# Mutating a minibinder against a Stomatobaculum sigma-70 domain protein

The target is an RNA polymerase sigma-70 region 3 domain-containing protein from Stomatobaculum.

Target sequence: MRRAGELSGGREEQIQAETENEGMTGADLLSLYLEELKQIPALEAEEEEALLEKLRAGDARARKRLTEGYLGTALAEIQPFVGSMEAGELIGVANLALTAALCDEKILESTVLRDTIKQKVHTALEEAVRENRQSDTGEQTLADRMNALTELSSELAAELGREASPEELASRLDIPLDEVQRLLAMSMQALE

Starting binder: VDEEEFRAALKYFREESKEFLRKYKAGDSPSFVRDFLELQDELIDYIDLMKRIERRRRRRRRR

This is the structural model for those sequences.
């Protein structure tokens, strides 16, 4: 009876990992992520303005730097929703909403951009919390979109009188060939 | 772009983000920020593709 920890060592380690994950759902993941975000240089006002000009001109590196600079803002918007969903789910929703906002030309022209982004992130979090128990719907809609991509490819084949090559798909969609090949591979993996 | 289709795409990439966060929490990935920025590029490419498909659907619906 001297090795009670050894008797339950494997189960204790598994229970502790599961308990730490559940007991760490909000605070510990958020704390870990916040520590990473603190290492990112803050956006100075002049830097932010210059990046916004570049982003409106289509500069993808400017979008990435602005995204980094706004991750902390997105994280802060999660706080009212802690406990409503797993923290990782909240982080994903907030960061993807930030991405969508930085791709919206109307939002990028706003004179109150930071407040507009906060509102977009908050709205997305409200929607995600409401839909939390209905995640299966999103998976079915994505499958429908993969079918639509396949149908578009079939329509091009019918137009050409033969199967469209990846190069012809890229030309018709105005997307780099390598990107078309990645998207097709991703669609095939999702179906498998 | 159709907002319902856009939200469905966001849900799909939300699952991708959850997998990255699982690895991050387990110590298998040193940076979630780096992984998310790569996911962002994929999401943007997907959104652009959906916009092209939606424009073609609107033209066919008019027939």
């Amino acid at each position: 009876m001297r090795r009670a920890g050894e008797l339950s060592g494997g189960r204790e380690e598994q229970i502790q990992a599961e308990t730490e994950n559940e007991g760490m759902t909000g605070a510990d993941l958020l704390s870990l992520y916040l520590e990473e975000l603190k290492q990112i240089p803050a956006l100075e006002a002049e830097e932010e303005e210059a990046l916004l000009e570049k982003l409106r001109a289509g500069d993808a590196r400017a979008r990435k730097r602005l995204t980094e600079g706004y991750l902390g803002t997105a994280l802060a918007e999660i706080q009212p929703f802690v406990g409503s969903m797993e923290a990782g789910e909240l982080i994903g929703v907030a960061n993807l909403a930030l991405t969508a906002a930085l791709c919206d030309e109307k939002i990028l022209e706003s004179t109150v951009l930071r407040d507009t982004i906060k509102q977009k992130v908050h709205t997305a979090l409200e929607e995600a919390v409401r839909e939390n128990r209905q995640s299966d719907t999103g998976e079915q809609t994505l499958a429908d979109r993969m079918n639509a991509l396949t149908e578009l490819s079939s329509e091009l084949a019918a137009e050409l009188g033969r199967e469209a090559s990846p190069e012809e798909l890229a030309s018709r969609l105005d997307i780099p060939l390598d990107e078309v090949q990645r998207l097709l591979a991703m669609s095939m993996q999702a179906l498998e | 772009v159709d907002e319902e289709e856009f939200r469905a795409a966001l849900k799909y990439f939300r699952e991708e983000s959850k997998e990255f966060l699982r690895k991050y929490k387990a110590g298998d990935s040193p940076s979630f920020v780096r992984d998310f920025l790569e996911l962002q590029d994929e999401l943007i490419d997907y959104i652009d593709l959906m916009k092209r498909i939606e424009r073609r659907r609107r033209r066919r619906r008019r027939r």

All structures here are models, and every effect on binding is predicted from them rather than measured.

## Step 1: p.Gln40Asn

Gln40, in the binder's second helix, hydrogen-bonds to target Thr67 and Thr99 and packs against both, along with Arg63. With Asn here, predicted affinity is lower. Asn40 holds on to Thr99 alone, probably because its amide, one carbon closer to the backbone, cannot span the same distance. The starting design remains the template.

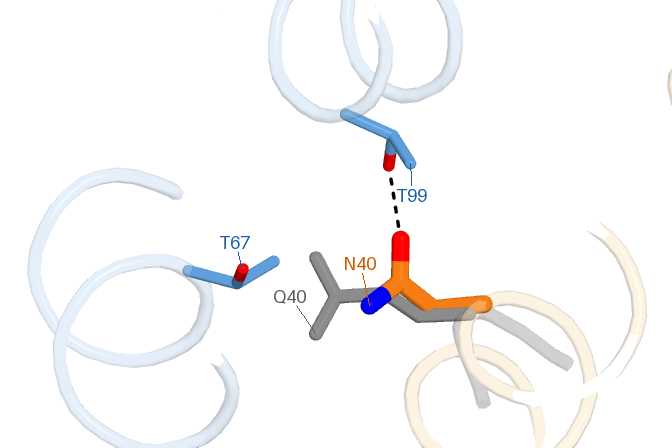
p.Gln40Asn by target Thr67 and Thr99 (blue), with the old side chain gray, the new one orange, and the old binder overlaid on the new pose. Throughout, dashed lines are the polar contacts of just the one model drawn; the description keeps to bonds found in a majority of the models.

## Step 2: p.Phe6Leu/p.Asp41Glu

Binder Phe6, in the first helix, rests on target Ala100, while Asp41, in the second, forms a salt bridge with target Lys64. The double mutant is predicted to bind better and becomes the template.

Leu6 has no steady contact, whereas Glu41 keeps the salt bridge and also packs against Lys64. The binder shifts, bringing its Ile47 and Lys51 to target Cys103. Glutamate's extra reach may help, but the two mutations' contributions cannot be separated.

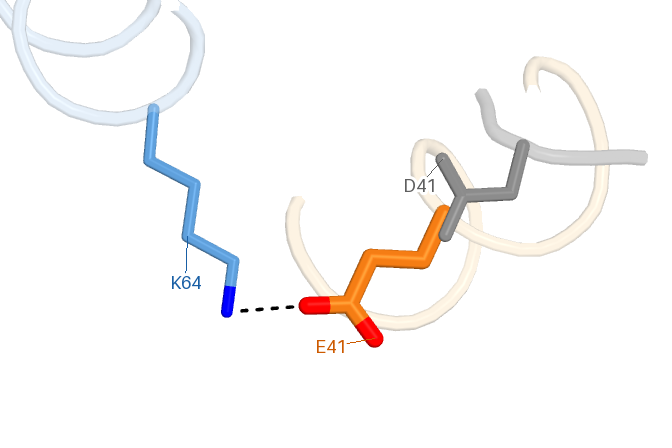
p.Asp41Glu beside target Lys64.

## Step 3: p.Ile44Gly

Ile44, on the binder's second helix, lies against target Arg63 and Cys103. Removing its side chain is predicted to be harmless, with no clear gain, so the template stays. Gly44 hydrogen-bonds to Arg63 through its backbone, and the shifted binder trades several contacts elsewhere. The isoleucine's bulk seems dispensable.

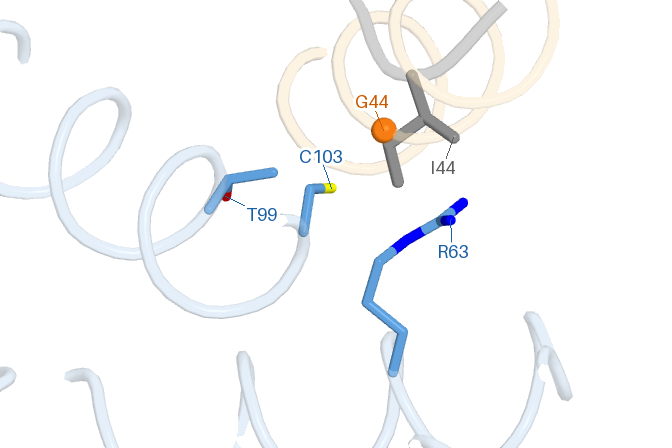
p.Ile44Gly with target Arg63, Thr99 and Cys103.

## Step 4: p.Ala26Ser/p.Ser31Asn

Ala26, in the binder's first helix, has no steady target contact. Ser31, in the loop between the helices, hydrogen-bonds to target Glu36. Computed binding goes down, and neither mutation is kept.

Ser26 makes no steady contact either, and Asn31 only grazes Glu36. A small hydroxyl may fit this carboxylate better than a bulkier amide, although Ser26 could share the blame.

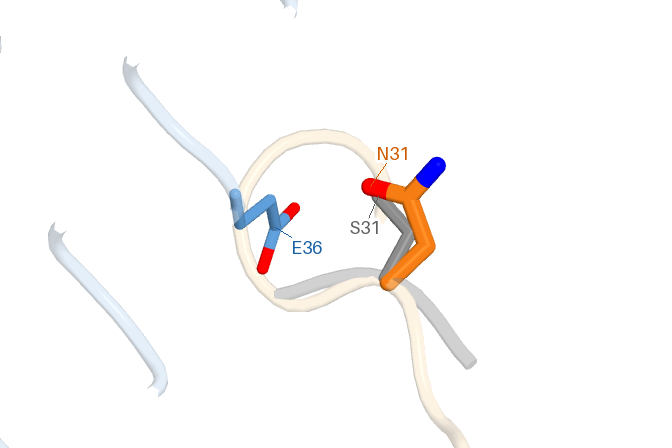
p.Ser31Asn next to target Glu36.

## Step 5: p.Tyr24Phe/p.Ser31Asn

Tyr24, in the binder's first helix, packs against target Leu29, Leu32 and Tyr33, and hydrogen-bonds to Glu36 and the Leu32 backbone. Binder Ser31 also bonds to Glu36. This variant ranks far lower and is dropped.

Phe24 preserves the packing but has no hydroxyl for the hydrogen bonds, and Asn31 again scarcely reaches Glu36. Taking both hydroxyls from that carboxylate at once may cost more than taking either alone.

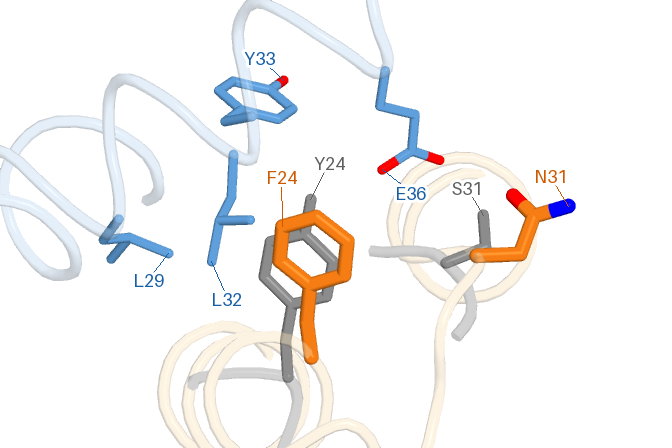
p.Tyr24Phe/p.Ser31Asn among target Leu29, Leu32, Tyr33 and Glu36.

## Step 6: p.Gln40Leu

Binder Gln40 still packs against and hydrogen-bonds to target Thr67 and Thr99. Leucine is predicted to be very harmful, and the template is unchanged.

Leu40 settles against target Asn95, Leu96 and Thr99, away from Thr67, and the shift costs the binder's first helix several contacts. With Ile44 present, at least, nonpolar packing appears to be a poor substitute for the amide's bonds.

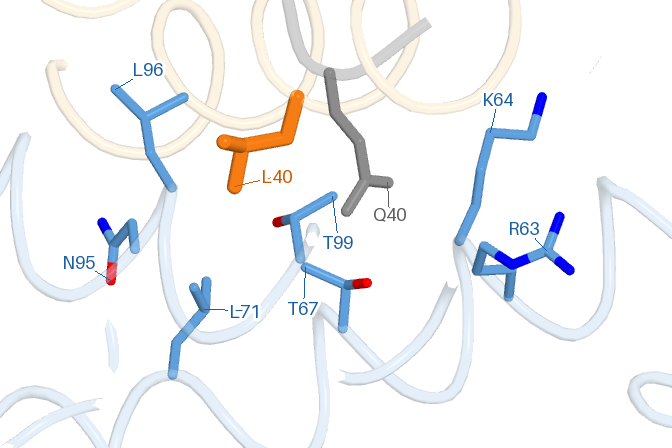
p.Gln40Leu with nearby target residues, including Thr67, Asn95, Leu96 and Thr99.

## Step 7: p.Tyr46Ser

Tyr46, on the binder's second helix, leans on target Met186. The serine variant is predicted to bind much worse and is discarded.

Ser46 has no steady partner. Binder Leu43 also loses target Thr99, and binder Ile47 loses Cys103, which suggests that the large ring helps seat this whole stretch of helix.

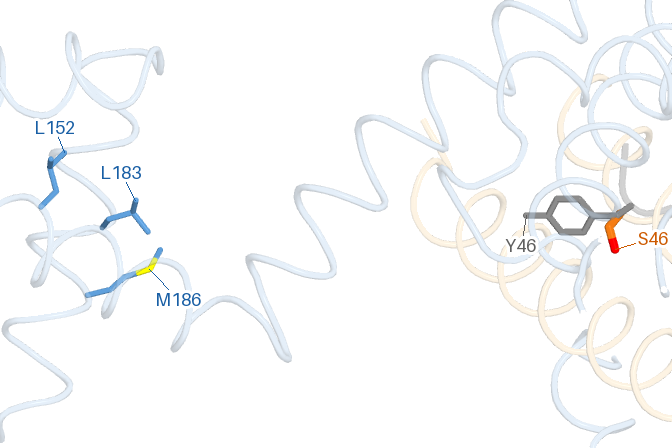
p.Tyr46Ser near target Leu152, Leu183 and Met186.

## Step 8: p.Tyr24Phe/p.Ile44Gly

These mutations alter binder Tyr24, with its packing around target Leu32 and hydrogen bond to Glu36, and binder Ile44, which touches target Arg63 and Cys103. Predicted affinity is about the same, so the template stands.

Phe24 packs against Leu32 and Glu36, while Gly44 hardly touches its neighbours. Since Gly44 alone was also neutral, the tyrosine hydroxyl looks expendable here, perhaps because binder Ser31 still serves Glu36.

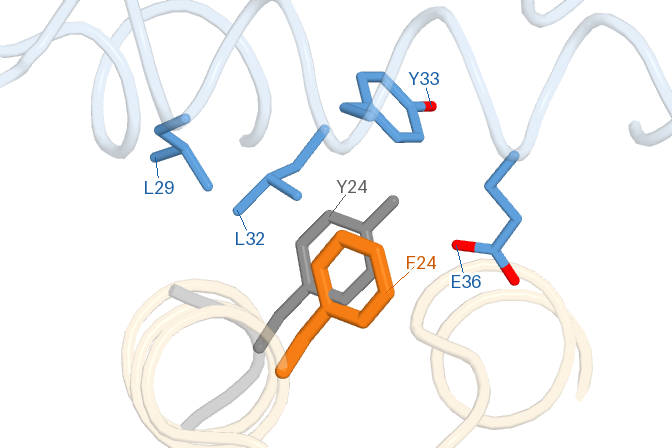
p.Tyr24Phe with target Leu29, Leu32, Tyr33 and Glu36.

## Step 9: p.Glu4Arg

Glu4, early in the binder's first helix, makes no lasting contact with the target. Reversing its charge leaves computed binding essentially level, and the mutation is not kept. Arg4 finds no steady partner either, which probably explains the indifference.

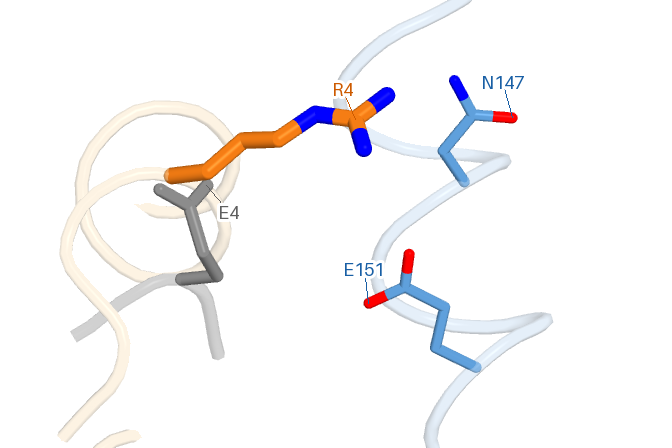
p.Glu4Arg with target Asn147 and Glu151.

## Step 10: p.Val33Asp

Val33, near the start of the binder's second helix, packs against target Glu36, Ile40 and Leu71, and its backbone hydrogen-bonds to Glu36. The mutant ranks far lower, leaving the template in place.

No reliable pose emerges, so the new contacts are unknown. Aspartate would put a negative charge among hydrophobic side chains and beside a glutamate, plausibly incurring both desolvation and repulsion.

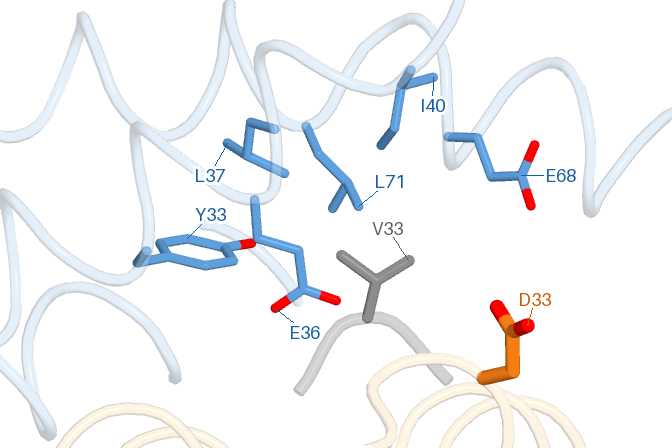
p.Val33Asp overlaid on the earlier design's pose, among target residues including Glu36, Ile40 and Leu71.

## Step 11: p.Gln40Leu/p.Ile44Gly

Binder Gln40 bonds to target Thr67 and Thr99, and one turn along, Ile44 contacts target Arg63 and Cys103. Together the mutations are predicted to be harmless, though no improvement, and the template is retained.

Leu40 now reaches Thr67 as well as Asn95, Leu96 and Thr99, while Gly44 makes only glancing contact. Comparison with step 6 shows that glycine offsets leucine's predicted penalty, possibly by giving the helix room to settle.

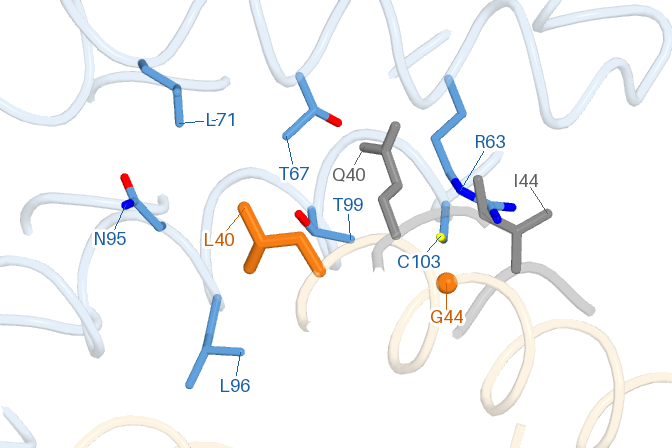
p.Gln40Leu/p.Ile44Gly with target residues including Arg63, Thr67, Thr99 and Cys103.

## Step 12: p.Gln40Leu/p.Leu49Ala

The replacement of binder Gln40, partner of target Thr67 and Thr99, is now paired with trimming Leu49, a second-helix residue with no steady target contact. Computed binding goes down sharply, and both are rejected.

Ala49 stays out of contact, and Leu40 misses Thr67 just as in step 6. Leu40 is therefore the likely cause, with Ala49 offering none of the relief that Gly44 does.

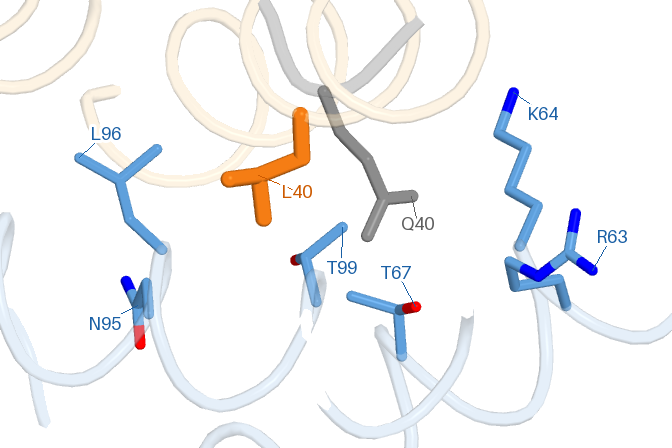
p.Gln40Leu with target residues including Thr67, Asn95, Leu96 and Thr99.

## Step 13: p.Tyr24Phe/p.Phe36Met

Binder Tyr24 sits against target Leu29, Leu32 and Tyr33 and bonds to Glu36. Phe36, on the binder's second helix, covers target Asn95 and Leu96. Predicted affinity is higher, making this the new template.

Phe24 moves onto target Met24 and Leu29, and Met36 lies over target Gly92 and Asn95. In the shifted pose, binder Arg14 and Lys25 gain salt bridges to target Glu131 and Glu86, respectively, while binder Lys18 loses its bridge to Glu89. Flexible methionine may fit the shallow surface at Gly92 better than a rigid ring, but it is not tested alone, so the gain belongs to the pair.

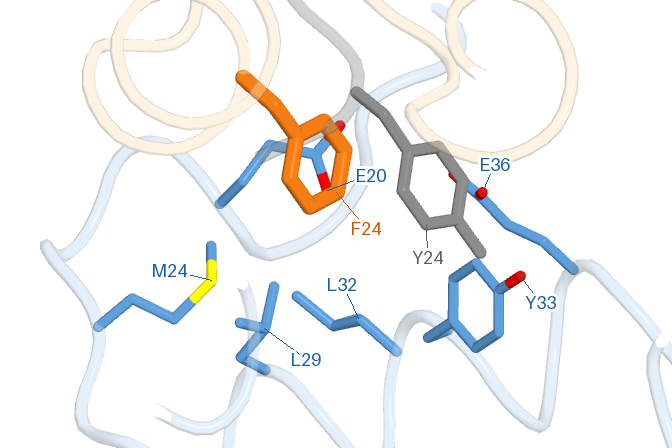
p.Tyr24Phe with target residues including Met24, Leu29, Leu32 and Glu36.

## Step 14: p.Leu43Trp/p.Arg56Met

On the binder's second helix, Leu43 packs against target Leu96 and Thr99, whereas Arg56 has no steady partner. The pair is predicted to bind far worse and is not carried forward.

Trp43 keeps only Leu96, Met56 makes no steady contact, and the first helix rearranges its packing. The indole may be too bulky for this spot, though an effect of Met56 cannot be excluded.

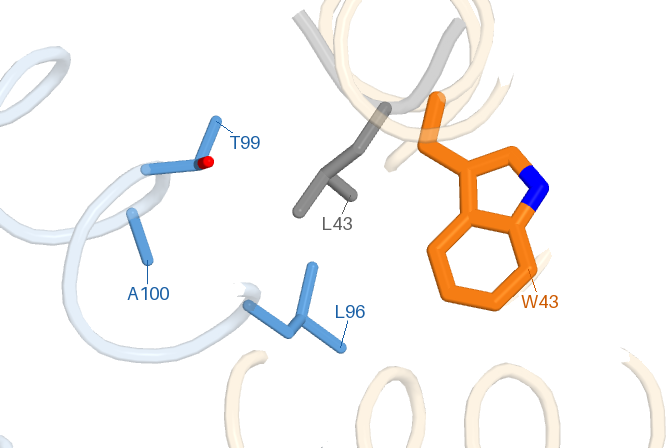
p.Leu43Trp with target Leu96, Thr99 and Ala100.

## Step 15: p.Ile44Gly

In the current template, binder Ile44 touches target Arg63, Thr99 and Cys103. This time glycine is predicted to be helpful, and it is kept.

Gly44 itself only brushes those residues, but binder Asp45 and Asp48 form salt bridges with Arg63, and binder Gln40 gains packing on target Thr67. Some contacts go, including binder Arg7's bridge to target Glu127. Removing the side chain probably lets the aspartates approach Arg63. The same mutation was neutral in step 3, so the benefit depends on the Phe24/Met36 background.

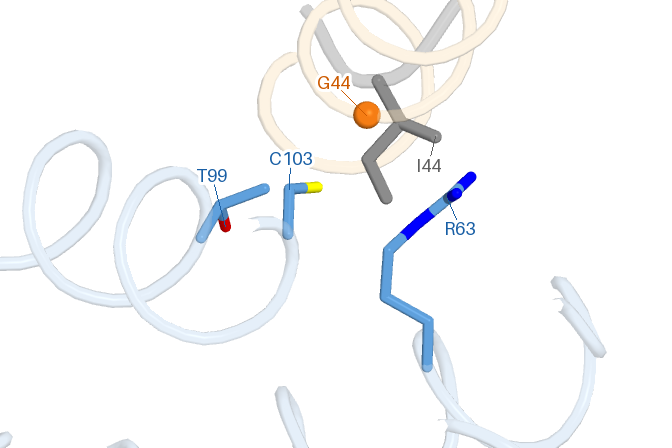
p.Ile44Gly alongside target Arg63, Thr99 and Cys103.

## The resulting design

The best design overall carries p.Phe6Leu/p.Tyr24Phe/p.Phe36Met/p.Asp41Glu/p.Ile44Gly. It is predicted to bind far better than the starting binder, with a confidently modelled interface.

Final binder: VDEEELRAALKYFREESKEFLRKFKAGDSPSFVRDMLELQEELGDYIDLMKRIERRRRRRRRR

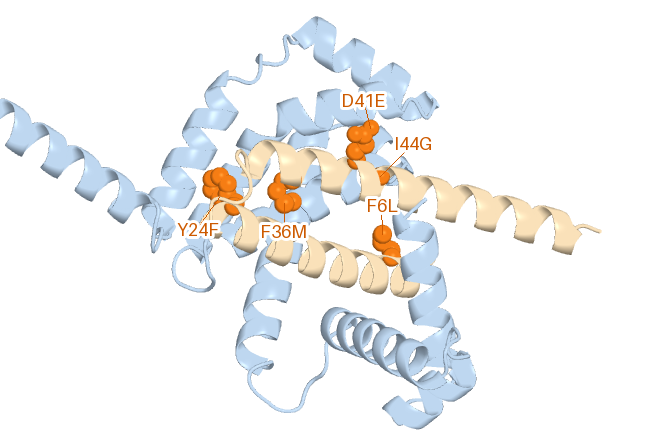
The final complex, with the target pale blue, the binder pale orange and the side chains that differ from the start as orange spheres.

## What this target wants

The predictions favor nonpolar packing along both binder helices: an aromatic ring at 24 against target Met24, Leu29 and Leu32, valine at 33 near target Tyr33 and Leu37, methionine at 36 (together with Phe24) over target Gly92, and leucine at 43 on target Leu96 and Thr99. Binder Tyr46 is worth keeping too, although it has no steady contact in the final model.

Among polar contacts, they favor binder Ser31 for target Glu36, glutamine at 40 for target Thr99, and acidic residues at 41, 45 and 48 facing target Lys64 and Arg63. Glycine at 44 is tolerated or helpful, depending on the background.

They disfavor aspartate at binder position 33, serine at 46, asparagine at 40, and leucine at 40 while Ile44 remains. Asparagine at 31 and tryptophan at 43 also look risky, though each was tested only alongside another mutation.